Designing an antibody Fv against an EthD family reductase

The target is an EthD family reductase from Actinomycetota, possibly a single domain of it.

Target sequence: MDSFKAISCWSAPRPGEVEEFERHYWEVHVPLAAAIPGTVSLTLTRTDEGLEGAPPSYYRVAETVFESREALAAAMRTPQWAALRADAAVMHERFGVTLANGLGTPRPVELSAGG

Starting Fv: VH: EVQLVQSGAEVKKPGASVKVSCKASGYTFTSYIMYWVRQAPGQGLEWIGEILPQFDSKNFNEKFKSRATLTVDTSTSTAYLELSSLRSEDTAVYYCARDIVMDYWGQGTLVTVSS VL: DIQMTQSPSSLSASVGDRVTITCKASQNVKIFLAWFQQKPGKAPKGLIRSASTLESGVPSRFSGSGSGTDFTLTISSLQPEDFATYYCQQYNSTPLTFGQGTKVEIK

The site is largely helical, mixing nonpolar target residues (L72, A73, M76, P79) with arginines (R69, R77, R85). Binder residues are marked VH or VL, numbered sequentially along each chain. All structures and outcomes are computed, and none has been confirmed by experiment. Each mutant is compared with the reference, the best design so far, initially the starting Fv.

1. Problem: What is VH D99Y predicted to do to binding? Solution: Weaken it. The aspartate only grazes target R85, whereas tyrosine packs against target A82 and R85 and hydrogen-bonds to the W81 and A82 backbone. However, VH L52 loses target A73 and VH I100 loses target P79, which may outweigh the gains.

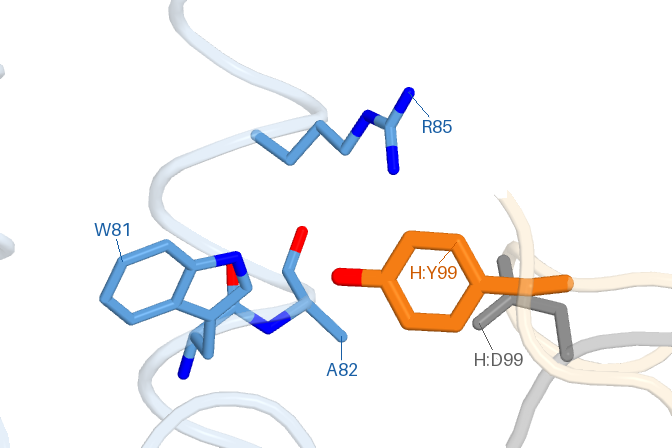
VH D99Y near target W81, A82 and R85, with the old side chain gray, the new orange and target residues blue. The close-ups each come from a single predicted structure, whose polar contacts are dashed; the text goes by what most predictions agree on, which may be fewer bonds.

2. Problem: Is VH N59D + VH I100W + VL Y91F expected to keep, gain or lose binding? Solution: Likely to lose some. VH D59 turns a glancing contact with target R77 into a salt bridge, VH W100 adds target A82 to P79, and VL F91 keeps P79. Meanwhile, VH L52 trades target A73 for R77, and VH F55 leaves target L72. No single mutation can be blamed.

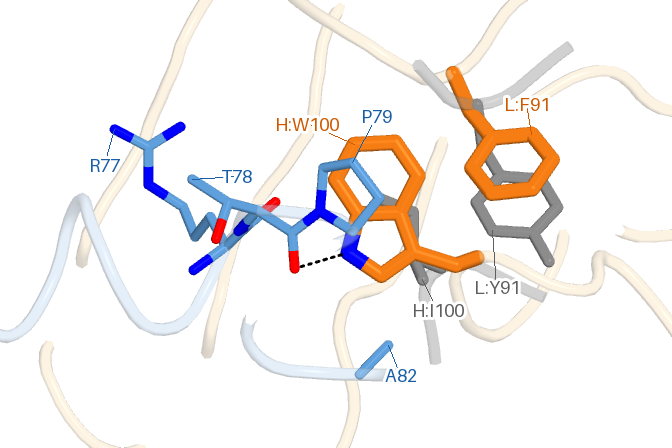
VH I100W + VL Y91F near target R77, P79 and A82.

3. Problem: Would swapping the reference for VH Y32E + VH S57A improve predicted binding? Solution: No, a large setback, with no reliable pose. The mutations remove a ring that lies against target R85 and a hydroxyl that hydrogen-bonds to target R77. Either could matter.

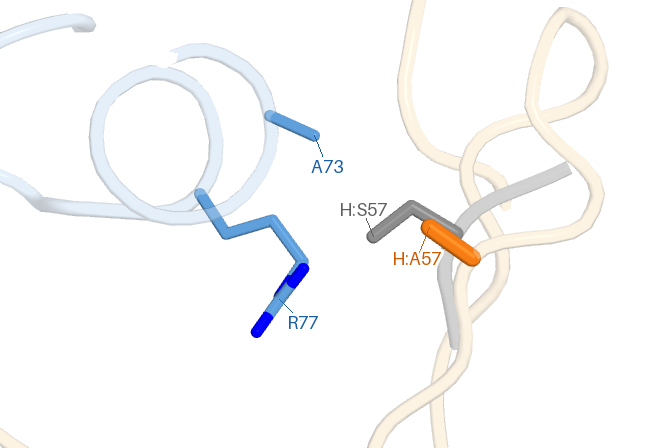
VH S57A, overlaid on the reference pose, near target A73 and R77.

4. Problem: What does VL V29I do to modelled affinity? Solution: Leaves it about the same. Neither side chain contacts the target consistently, so the extra carbon probably has little to act on.

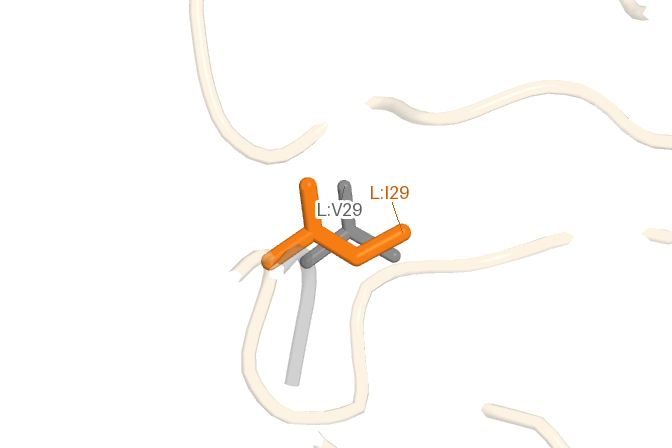
VL V29I, with no target residue close enough to draw.

5. Problem: Is VH F55L + VH K58Y a predicted improvement? Solution: No, it is on par. Leucine keeps the phenylalanine's packing against target R69, L72 and A73, loses M76 and adds a backbone hydrogen bond with R69. VH 58 makes no lasting contact either way, while VH D99 gains a salt bridge to target R85. These changes may offset one another.

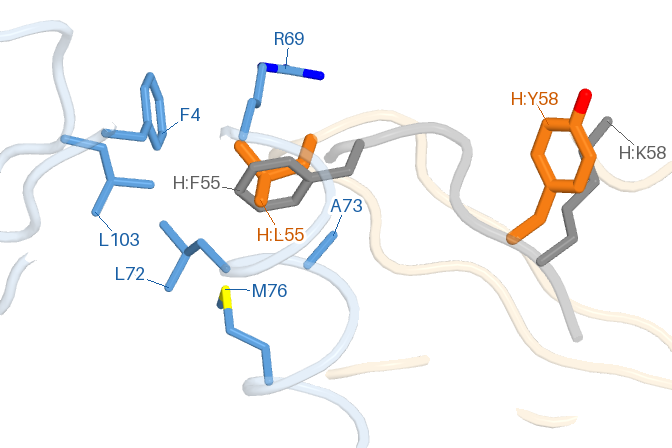
VH F55L + VH K58Y near target R69, L72, A73 and M76.

6. Problem: Is predicted binding gained or reduced with VH I100S? Solution: Greatly reduced, and the model cannot place the Fv confidently. The isoleucine rests on target P79, and a small polar serine is presumably a poor partner for that nonpolar ring.

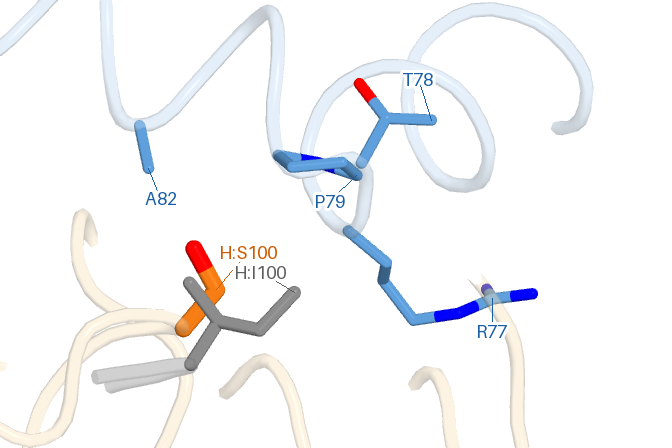
VH I100S near target T78, P79 and A82.

7. Problem: What consequence does VH I100V have for computed binding? Solution: It becomes much weaker, again without a dependable pose. Valine is nonpolar and branched like isoleucine but one carbon shorter, suggesting that reach toward target P79 matters as well as hydrophobicity.

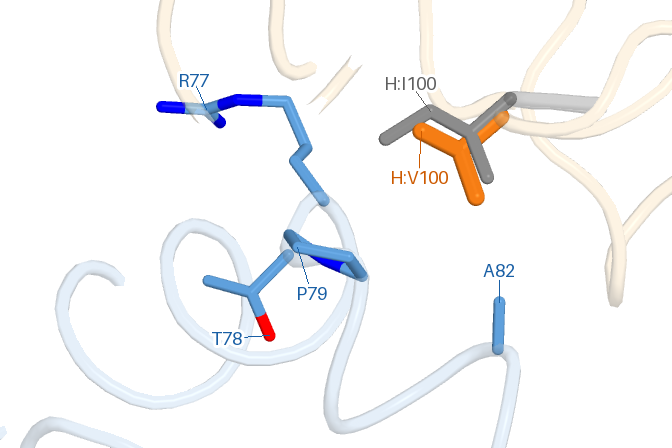
VH I100V near target T78, P79 and A82.

8. Problem: Should we expect VH S57R to keep, gain or lose binding? Solution: Likely to lose a great deal, with no convincing pose. Serine hydrogen-bonds to target R77, so the replacement may bring two positive charges together.

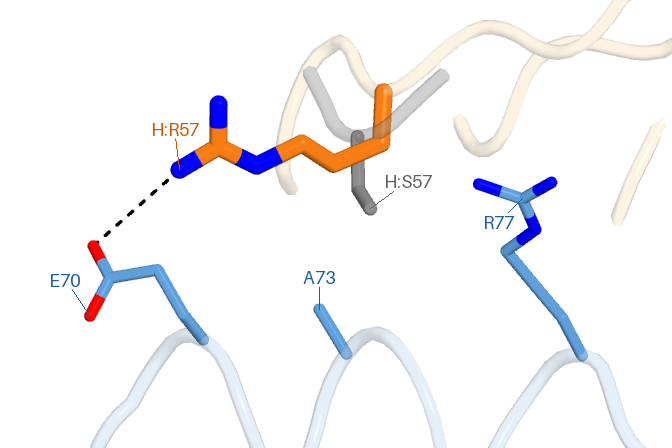
VH S57R near target E70, A73 and R77.

9. Problem: Would adopting VH N59W improve predicted binding? Solution: Yes, and it becomes the reference. Asparagine hardly reaches target R77, but tryptophan packs against both A73 and R77. Its broad ring plausibly suits a methyl group and an arginine's flat face. The gain comes despite losing the VH S57 hydrogen bond and VH E50 packing with target R77, and VH F55 packing with target M76.

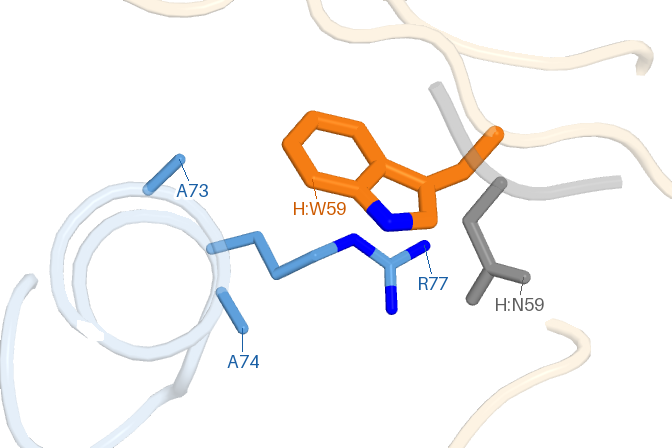
VH N59W near target A73, A74 and R77.

10. Problem: What does VH E50R + VH I100P + VL F32L do to predicted affinity? Solution: Reduces it sharply, leaving the pose uncertain. The mutations reverse the charge that pairs with target R77, replace the sensitive isoleucine on target P79, and remove a ring from target P79 and Q80. Their effects cannot be separated.

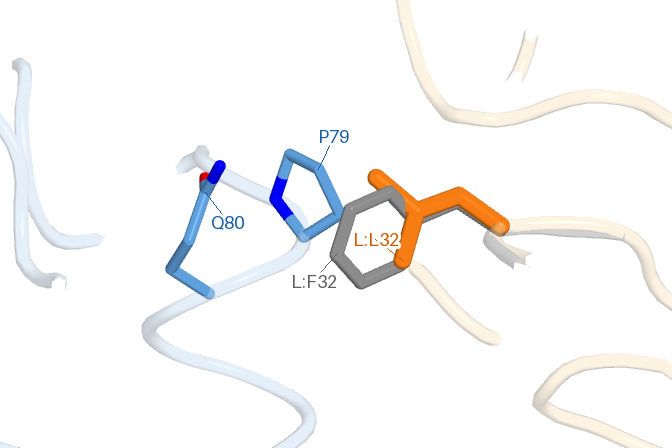
VL F32L, overlaid on the reference pose, near target P79 and Q80.

11. Problem: Is VH Y32W + VL V29I + VL F32W a modelled improvement? Solution: Yes, and all three carry forward. VH W32 lies against target R85 as tyrosine did, and VL I29 still has no stable contact. VL W32 keeps target P79 and exchanges Q80 for A83, a nonpolar partner that may suit the larger ring. This mutant alone cannot assign the credit.

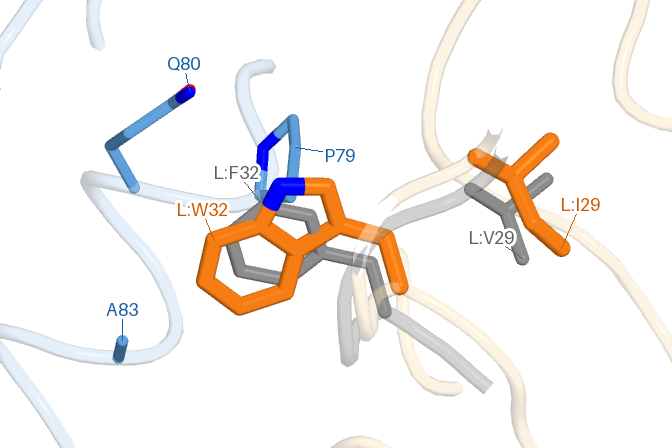
VL F32W + VL V29I, with target P79, Q80 and A83.

12. Problem: Is computed binding gained or reduced with VH I33T? Solution: Neither, so isoleucine stays. Threonine only brushes target M76 and R77, where isoleucine packs. Perhaps in compensation, VH F55 shifts from target L103 to M76 and VH I100 regains target P79.

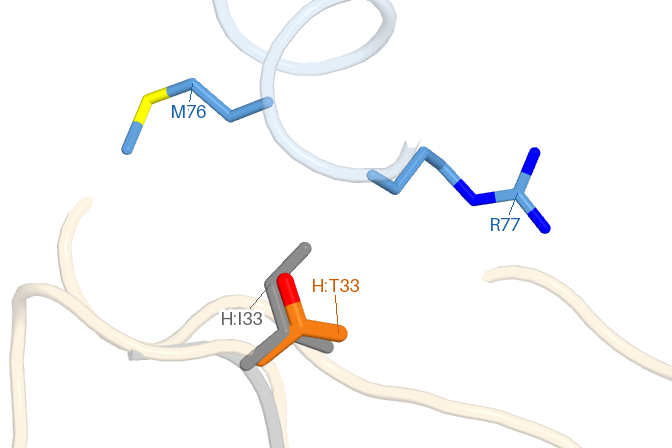
VH I33T near target M76 and R77.

13. Problem: How do VH L52V + VH F55E + VH W59D affect predicted binding? Solution: It becomes much weaker. VH V52 keeps target M76 but exchanges A73 for R77. VH E55 forms a salt bridge with target R69 but gives up L72 and L103, and VH D59 loses target A73 and scarcely meets R77. VH E50, S57 and I100 recover contacts, yet the lost nonpolar coverage seems to dominate.

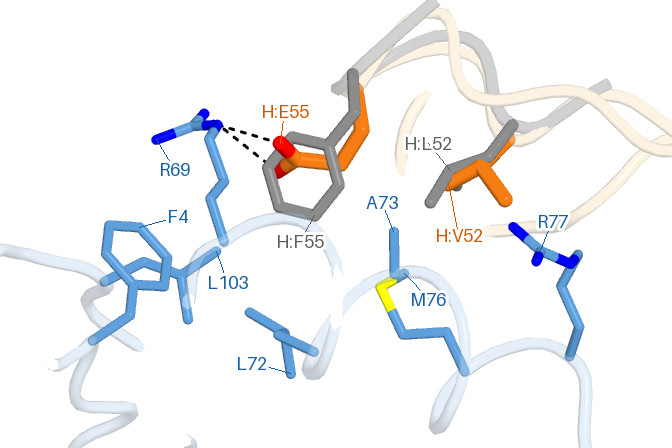
VH F55E + VH L52V near target R69, L72, A73, M76 and L103.

14. Problem: Is VH W59Q + VH I100W + VL T94E expected to keep, gain or lose binding? Solution: Likely to lose some. VH Q59 retains target R77 but not A73. VH W100 moves from target T78 to M76, R77, W81 and A82, hydrogen-bonding to the M76 backbone. VL E94 turns a faint contact with target R77 into a salt bridge. The added contacts do not explain the decline; losing VH W59 may contribute.

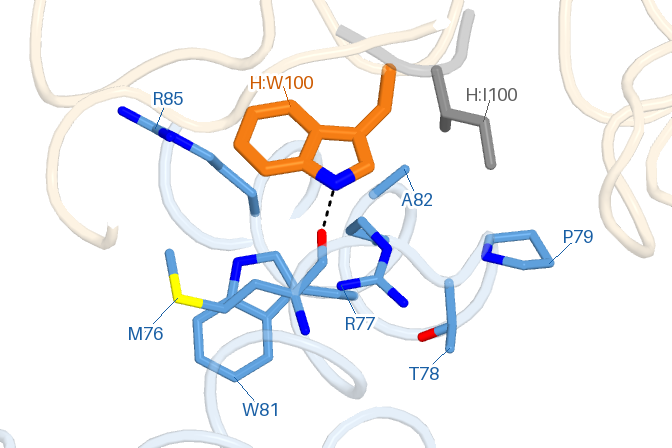
VH I100W near target M76, R77, W81 and A82.

15. Problem: Would reverting with VH W32Y improve predicted binding? Solution: No, it is a lateral change, and tryptophan stays. Both rings pack against target R85. Since VL V29I was also neutral alone, VL F32W is the likeliest source of mutant 11's gain.

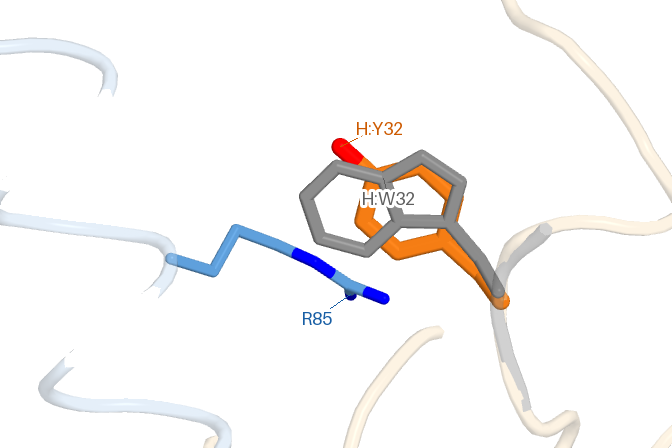
VH W32Y beside target R85.

16. Problem: What does VH F55W + VH S57F do to modelled affinity? Solution: Raises it, and both are kept. VH W55 retains target R69, L72, A73 and L103 and adds F4. Where serine only skimmed target A73, VH F57 packs against R69, E70 and A73. Wider aromatic coverage probably helps, though neither mutation is isolated. The tolerated ring also suggests that S57R suffered from charge more than bulk.

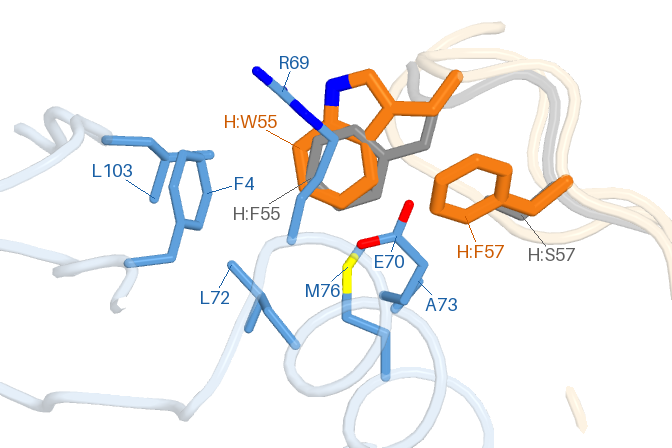
VH F55W + VH S57F near target F4, R69, E70, L72, A73 and L103.

Mutant 16 is the best design, with a confidently modelled interface and much stronger predicted binding than the start. It carries VH Y32W + F55W + S57F + N59W and VL V29I + F32W.

Final Fv: VH: EVQLVQSGAEVKKPGASVKVSCKASGYTFTSWIMYWVRQAPGQGLEWIGEILPQWDFKWFNEKFKSRATLTVDTSTSTAYLELSSLRSEDTAVYYCARDIVMDYWGQGTLVTVSS VL: DIQMTQSPSSLSASVGDRVTITCKASQNIKIWLAWFQQKPGKAPKGLIRSASTLESGVPSRFSGSGSGTDFTLTISSLQPEDFATYYCQQYNSTPLTFGQGTKVEIK

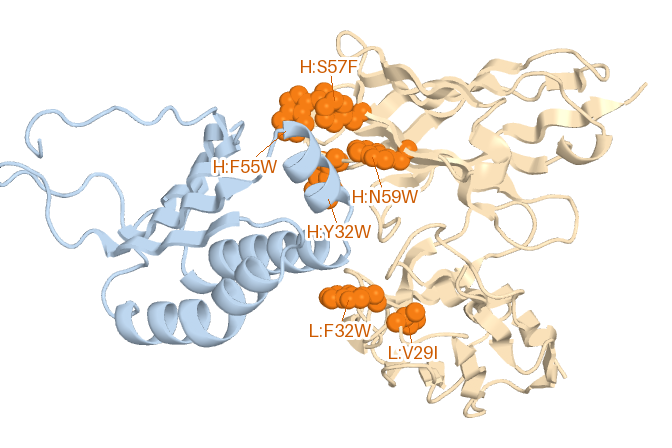
The final complex, with the target pale blue, the binder pale orange and side chains differing from the start as orange spheres.

The predictions favor large aromatics at VH 55, 57 and 59, which, alongside VH L52, cover target R69 to R77 and reach F4 and L103. Near target T78 and P79, they favor isoleucine at VH 100 and probably tryptophan at VL 32, with VL Y91 retained. VH E50 keeps its salt bridge to target R77, though it is never tested alone. Target R85 accepts tyrosine or tryptophan at VH 32 and a backbone hydrogen bond from VH S31.

The predictions argue against shortening VH I100, placing arginine at VH 57, introducing tyrosine at VH 99, or trading aromatic packing for acidic side chains. Although the site is rich in arginine, no mutant that introduces a salt-bridging residue improves predicted binding.